Nanobody design against the NADH:ubiquinone oxidoreductase 24 kD subunit

The target is the NADH:ubiquinone oxidoreductase 24 kD subunit from Bacillota, or possibly one domain of it.

Target sequence: MLVIQICVGSSCFLRGSREVIETVEKLINHYRLDDVVVLKGSFCMEHCNDGVTLKIGDKTFTGVNRESITGLFEKEVFEQLYGVKNDEPDQHK

Starting nanobody, numbered sequentially along the chain: QVQLVETGGGLVQPGGSLRLSCTASGFVYYLMDLTWYRQAPGKQRELVAVIDWFDNNENYTDSVRGRFTISRDNTKNMVYLQMNSLKPEDTAVYYCNVEDSESWGQGTQVTVSS

Predicted complex (target, then binder):
């Protein structure tokens, strides 16, 4: 079970954690990962300066927002679940 | 901010029942562990019950196991504590909490008096 922790503290909530949560839930459903990926709220991540802080497995990501979460999810979740290197390093956006 | 409001306390005879409620606002309740604590006069606050965020597994301190039931309603952002077979030693102020946050509500007084 891969756990995604999202900061829901007051600062992160004001910086858009609700939108990030909703997007992650959509991505879990879209990729049919409901049995292998779970989402958890957390308060004490301390890194909510420019966006939302997430922890995917043991890795922490700061400054996450509605524009960056999809790419982060697709890269990190599949790498951590399956160990698959998706294509070459960094695909062009 | 975390805002917690406990309700449902009162005076009840031994063997009676009460249902406590906790409401929270400003965050996503269904993604977090929910707990009930209690504090009797002159004693330390103690854990009463936990409902797990992942699978809704319930856990209880030994003194209430089989008598109290924690539950949640994610559509209303509510957590409940059903207290049956109440005893004088259950007399305390009851508090709900979300995870191990440092934010506490006012609590709700439960008094079990013979």

All structures and effects on binding described here are computed, not measured.

Trial 1 makes the nanobody swap D100->G in CDR3, and predicted binding is essentially unchanged. The aspartate has no stable partner, and the glycine only grazes target F43. The nanobody's Q1 also loses a backbone hydrogen bond to target S10, so neither that bond nor the aspartate appears essential. The starting design remains the running best.

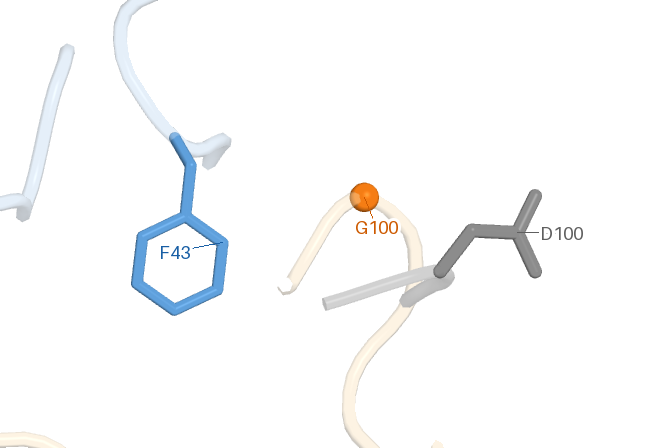
D100->G near target F43, with the old side chain in gray, the new one in orange and target residues in blue. Dashes in these pictures mark polar contacts in a single prediction; some don't hold up in repeat predictions, and the text doesn't count them.

Trial 2 combines L31->G in CDR1 with V98->L and E99->Y in CDR3. Predicted affinity falls. In the running best, the nanobody's L31 lies against target I21, L39 and K40 and shares a backbone hydrogen bond with target G41. Its V98 touches target F43, and its E99 forms a salt bridge with target K40. The variant cannot be placed reliably, but stripping away a leucine and a charge pair could plausibly hurt. All three swaps are dropped.

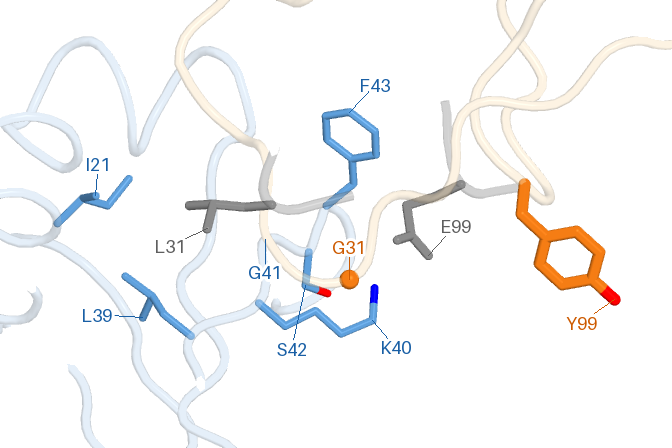
L31->G and E99->Y laid onto the earlier design's pose, with target I21 and L39 through F43.

Trial 3 tries M32->V in CDR1, which is computed to be unfavorable. The methionine spans target V8, G41 and F43, and with valine the binding position becomes uncertain. A short, branched side chain probably cannot cover the same surface despite being hydrophobic, so methionine stays.

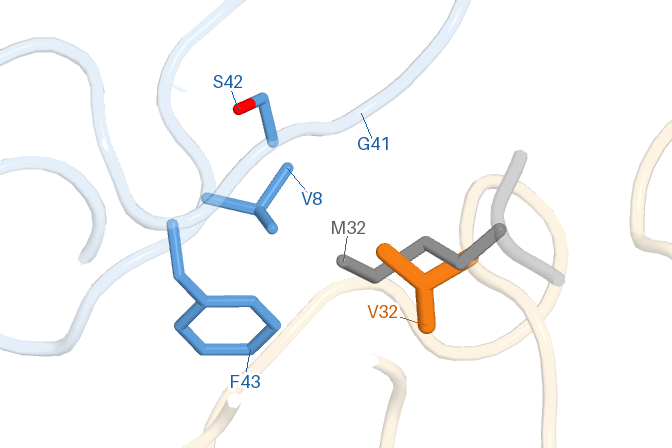
M32->V with target V8, G41, S42 and F43.

Trial 4 brings together F54->H in CDR2 with D100->G and S101->N in CDR3, and it outperforms the running best in silico. The nanobody's H54 keeps the phenylalanine's contact with target V38 but not with target M1. G100 skims target F43, and N101 rests against that ring as the serine does. These contacts offer no clear explanation. Since D100->G is neutral alone, the gain presumably involves one or both of the other swaps. All three enter the new running best.

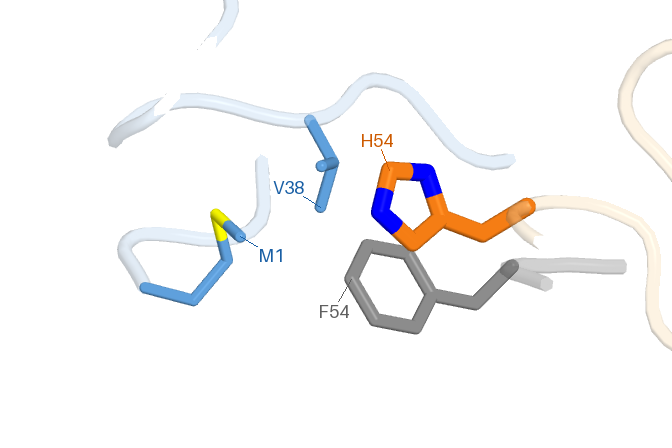
F54->H with target M1 and V38.

Trial 5 tests M32->Y, and predicted binding is reduced. No dependable pose emerges to replace the methionine's contacts with target V8, G41 and F43. With valine and tyrosine both unfavorable, this site seems to prefer a long, flexible chain that can mold itself to the surface. The swap is discarded.

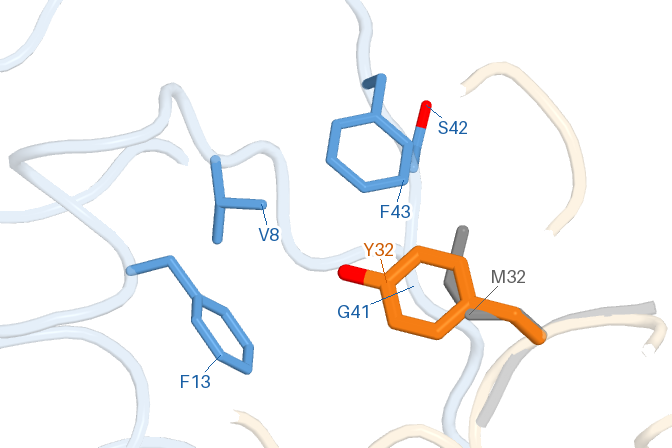
M32->Y with target V8, F13, G41, S42 and F43.

Trial 6 makes G26->D and V28->T in CDR1 and G100->L in CDR3. Predicted affinity falls sharply. Beforehand, the nanobody's V28 leans on target I21, G100 brushes target F43 and G26 has no regular partner. The variant's placement is unresolved. Threonine puts a hydroxyl into a hydrophobic contact, and replacing glycines may restrict the loops, but these effects cannot be separated. None of the swaps is kept.

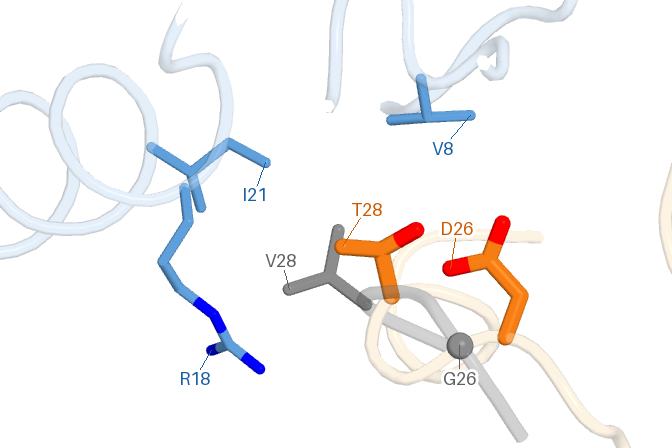
V28->T and G26->D with target V8, R18 and I21.

Trial 7, H54->N in CDR2, is expected to reduce affinity. Histidine sits against target V38, whereas asparagine hardly reaches it, and the nanobody's Y30 also loses its packing against target E25. The smaller amide probably covers the valine less well than a flat ring does. H54 is retained.

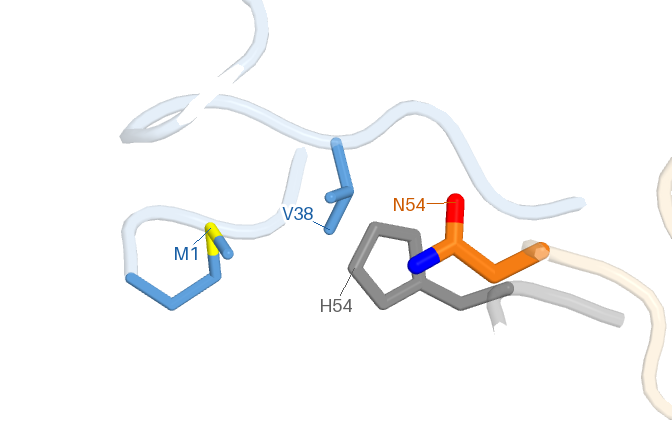
H54->N with target M1 and V38.

Trial 8 changes all three loops with V28->P, W53->S and N101->L, and predicted affinity rises. The nanobody's P28 reaches target V8 and F13 as well as I21, the valine's only partner. L101 offers target F43 a hydrophobic side chain in place of an amide. S53 only grazes target K40, giving up the tryptophan's packing against target V38 and K40 and its hydrogen bond to the target L39 backbone.

The neighbors adjust too. The nanobody's D52 forms a salt bridge with target K40, while E99 loses its own and gains a backbone hydrogen bond with target F43. The nanobody's M32 adds target S42. Removing the bulky tryptophan may allow a closer fit, though no swap can be credited individually. This becomes the running best.

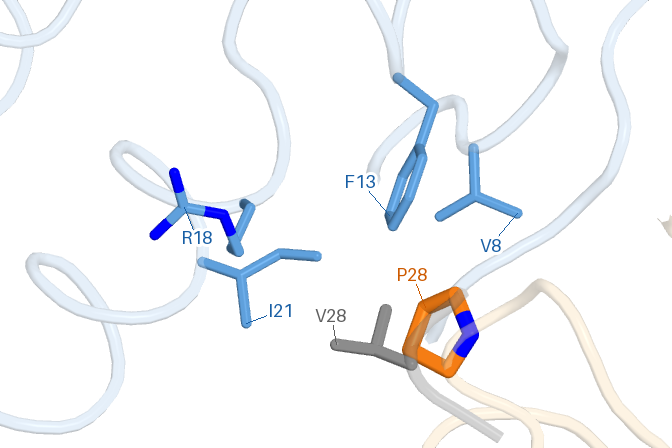
V28->P with target V8, F13, R18 and I21.

Trial 9 introduces G100->P in CDR3 and underperforms in silico. Proline makes fuller contact with target F43 than glycine does, but the backbone hydrogen bond between the nanobody's E99 and that residue disappears. The rigid ring likely distorts the loop, costing more than the added packing returns. Glycine stays.

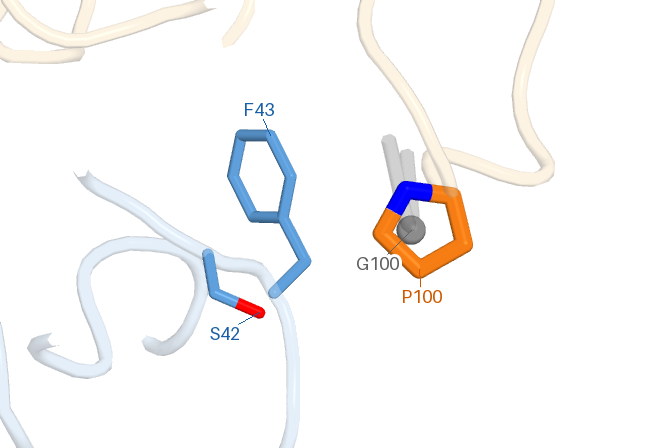
G100->P with target S42 and F43.

Trial 10 swaps F27->W in CDR1, and predicted binding is reduced. The phenylalanine rests against target F43, and tryptophan keeps that contact while adding target V8. The contacts alone do not explain the result, though the larger ring may fit awkwardly. F27 is kept.

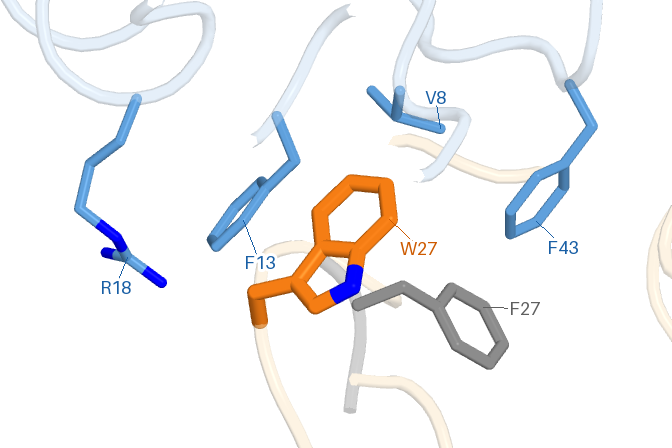
F27->W with target V8, F13, R18 and F43.

Trial 11 combines P28->L and M32->E in CDR1 with H54->W in CDR2. The set is computed to be strongly unfavorable. In the running best, the nanobody's P28 meets target V8, F13 and I21, M32 covers target V8 and G41 through F43, and H54 touches target M1 and V38. The variant has no trustworthy pose. A charge on the largely nonpolar surface under M32 is a reasonable suspect, although the other swaps may contribute. The set is dropped.

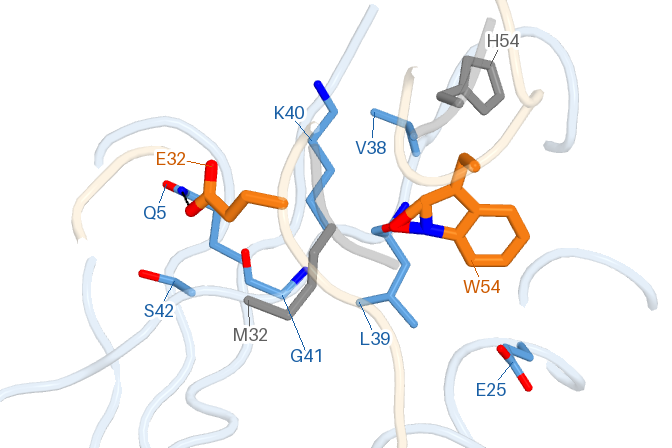
M32->E and H54->W with target Q5, E25 and V38 through S42.

Trial 12 alters CDR1 with Y30->L, L31->R and D33->N, and predicted affinity drops steeply. In the running best, the nanobody's Y30 hydrogen bonds to target E25, L31 sits among target I21, L39 and K40, and D33 forms a salt bridge with that lysine. The new arrangement is uncertain, but leucine has no hydroxyl to offer, asparagine lacks the negative charge, and arginine would bring positive charge close to the lysine. The running best stands.

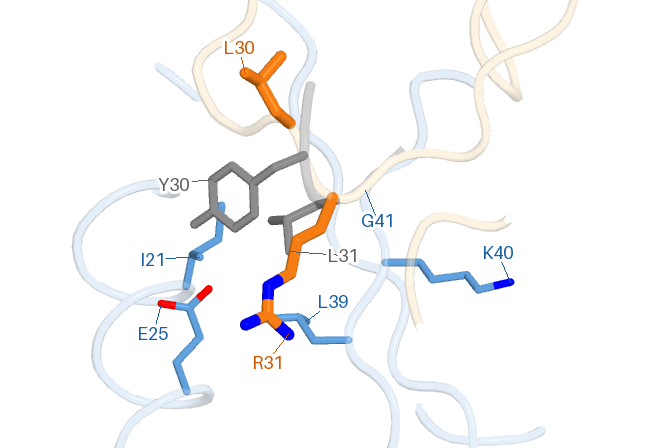
L31->R and Y30->L with target I21, E25, L39, K40 and G41.

Trial 13 makes L31->V and D33->I in CDR1 and S53->F in CDR2. It underperforms by a wide margin in silico. Again the complex cannot be modelled with confidence. Valine shortens the side chain that reaches target I21 and L39, isoleucine cannot form a salt bridge with target K40, and phenylalanine adds bulk where serine just skims that lysine. Any of these could matter, and none is carried forward.

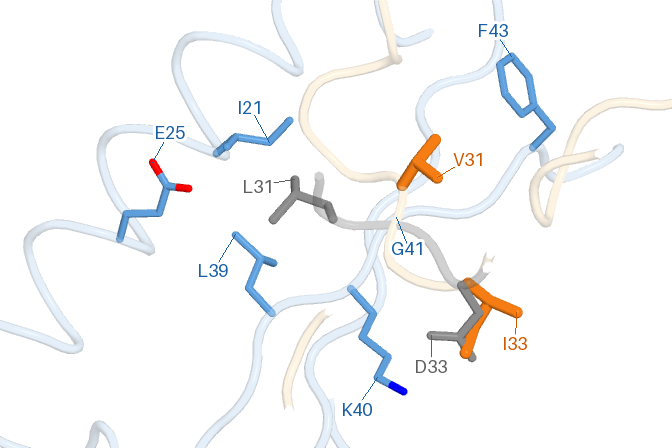
L31->V and D33->I laid onto the earlier design's pose, with target I21, E25, L39, K40, G41 and F43.

Trial 14 tries Y29->F in CDR1, which is expected to enhance affinity. Neither residue makes a lasting contact with the target, so the contacts do not explain the gain. Removing the hydroxyl might help the loop settle into its binding shape, but that is a guess. F29 joins the running best.

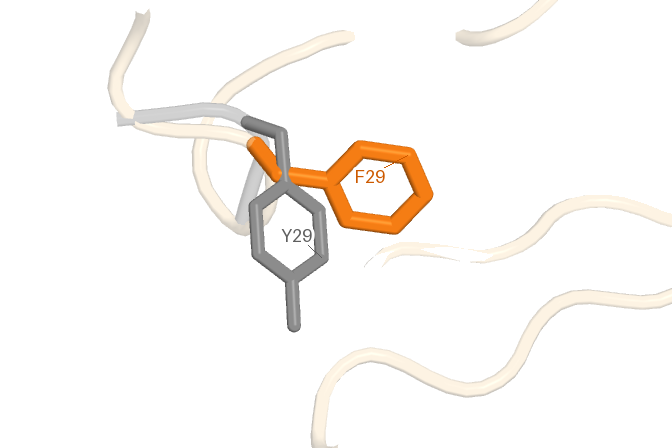
Y29->F, with no target residue close enough to be drawn.

Trial 15 combines H54->V in CDR2 with L101->V and E102->M in CDR3, and predicted binding is reduced. The nanobody's V54 keeps target V38 and trades target M1 for K40, while V101 still meets target F43. M102 loses the glutamate's contact with target M45, and the backbone bond from the nanobody's E99 to target F43 is gone. A looser fit of CDR3 may be responsible. The swaps are discarded.

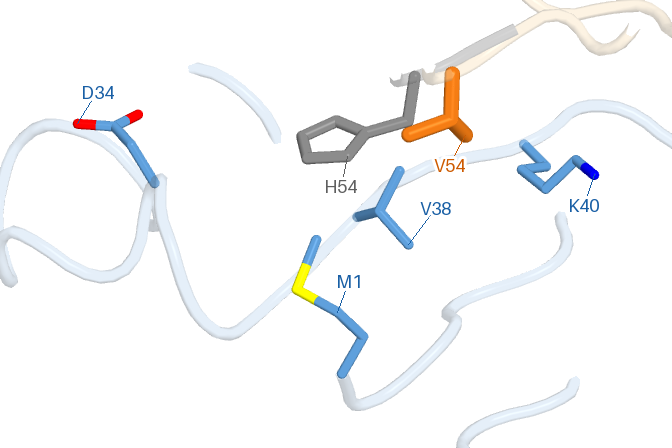
H54->V with target M1, D34, V38 and K40.

Trial 16 makes M32->F, H54->N and L101->N, one swap per loop. Predicted affinity falls. The nanobody's F32 touches the same target residues as methionine, V8 and G41 through F43, so a ring can be accommodated here. N54 keeps target V38 but loses target M1, and N101 remains against target F43. H54->N is unfavorable alone in trial 7 and may account for part of the loss. The running best is unchanged.

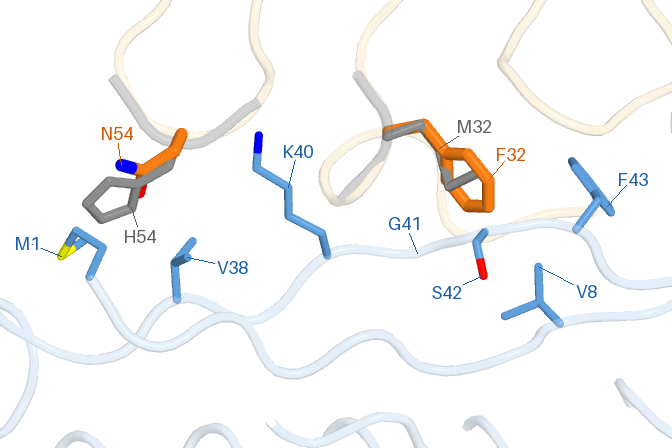
M32->F and H54->N with target M1, V8, V38 and K40 through F43.

Trial 17 applies F27->T in CDR1 with E99->Y and L101->M in CDR3, and predicted binding is greatly reduced. Where the nanobody's F27 sits firmly against target F43, threonine only brushes that residue and target V8. Y99 makes slight contact with target F43 and lacks the glutamate's backbone hydrogen bond, while M101 preserves the leucine's contact. Weakening the hold on that ring from both loops likely explains the drop. Nothing is kept.

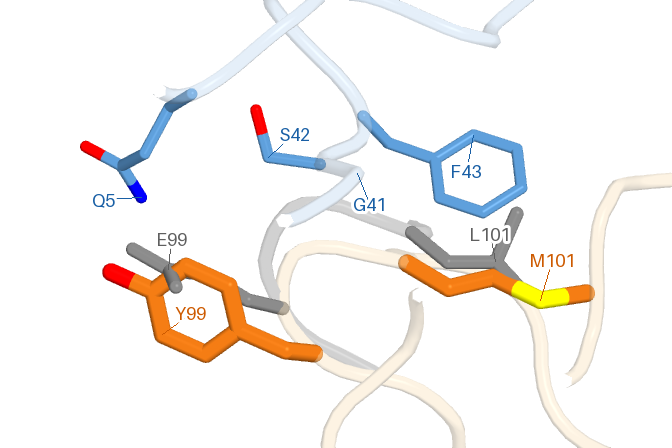
E99->Y and L101->M with target Q5, G41, S42 and F43.

Trial 18 makes Y30->H, H54->V and G100->Y, again one per loop, and is computed to be unfavorable. The nanobody's H30 keeps the hydrogen bond to target E25 but loses the tyrosine's packing against it. V54 again exchanges target M1 for K40. Y100 lies against target F43, and the nanobody's P28 picks up target I21, yet E99 loses its backbone bond to target F43. As in trial 9, extra packing from position 100 comes with the loss of that bond, which may be part of the cost. These swaps are dropped.

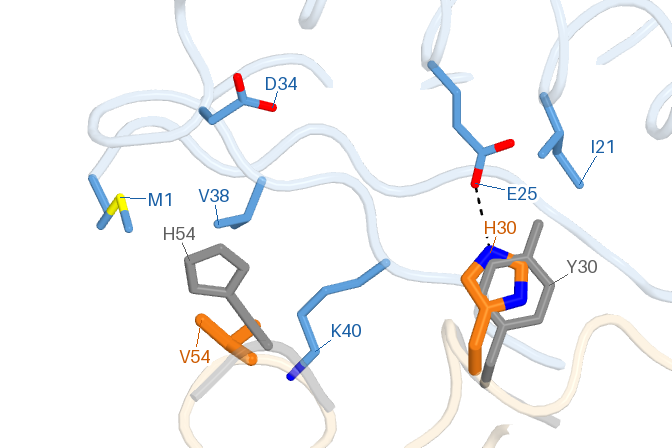
H54->V and Y30->H with target M1, I21, E25, D34, V38 and K40.

The best design overall comes from trial 14 and carries V28->P, Y29->F, W53->S, F54->H, D100->G and S101->L. It far outperforms the start in silico, although its modelled interface is only moderately confident.

Final nanobody: QVQLVETGGGLVQPGGSLRLSCTASGFPFYLMDLTWYRQAPGKQRELVAVIDSHDNNENYTDSVRGRFTISRDNTKNMVYLQMNSLKPEDTAVYYCNVEGLESWGQGTQVTVSS

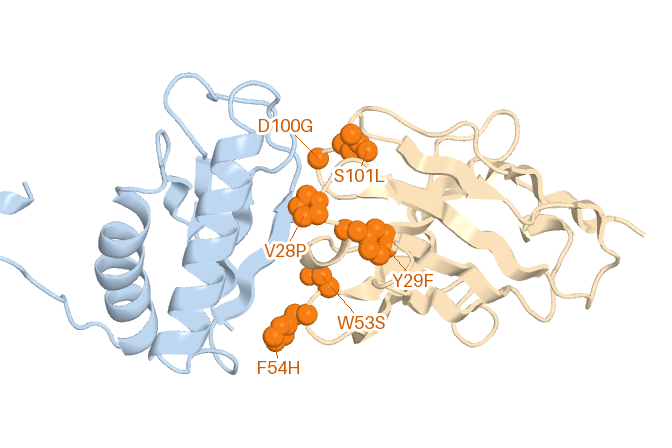
The whole final complex, with the target in pale blue, the nanobody in pale orange and side chains that differ from the start as orange spheres.

The predictions favor a nanobody that grips the target stretch from V38 to F43. Target F43 takes hydrophobic company from the nanobody's V2, F27, M32, V98 and L101, plus a backbone hydrogen bond from E99. In CDR1, they favor a flexible methionine at 32 and a leucine at 31 that covers target I21 and L39 while its backbone pairs with target G41. Proline suits 28 near target V8, and phenylalanine is preferred at 29 without touching the target.

Around this core, the favored design has aspartates at 33 and 52 for target K40, tyrosine at 30 for target E25, histidine at 54 for target M1 and V38, and glutamate at 102 against target M45. It keeps 53 and 100 small. Many of these preferences come from combined swaps and are tentative.

The single swaps give the clearest predicted warnings: avoid valine or tyrosine at 32, tryptophan at 27, asparagine at 54 and proline at 100. The combined swaps also argue against putting charge at 31 or 32, or removing it at 33. Added contact is not enough to raise predicted affinity here, especially when it comes at the expense of the backbone bond to target F43.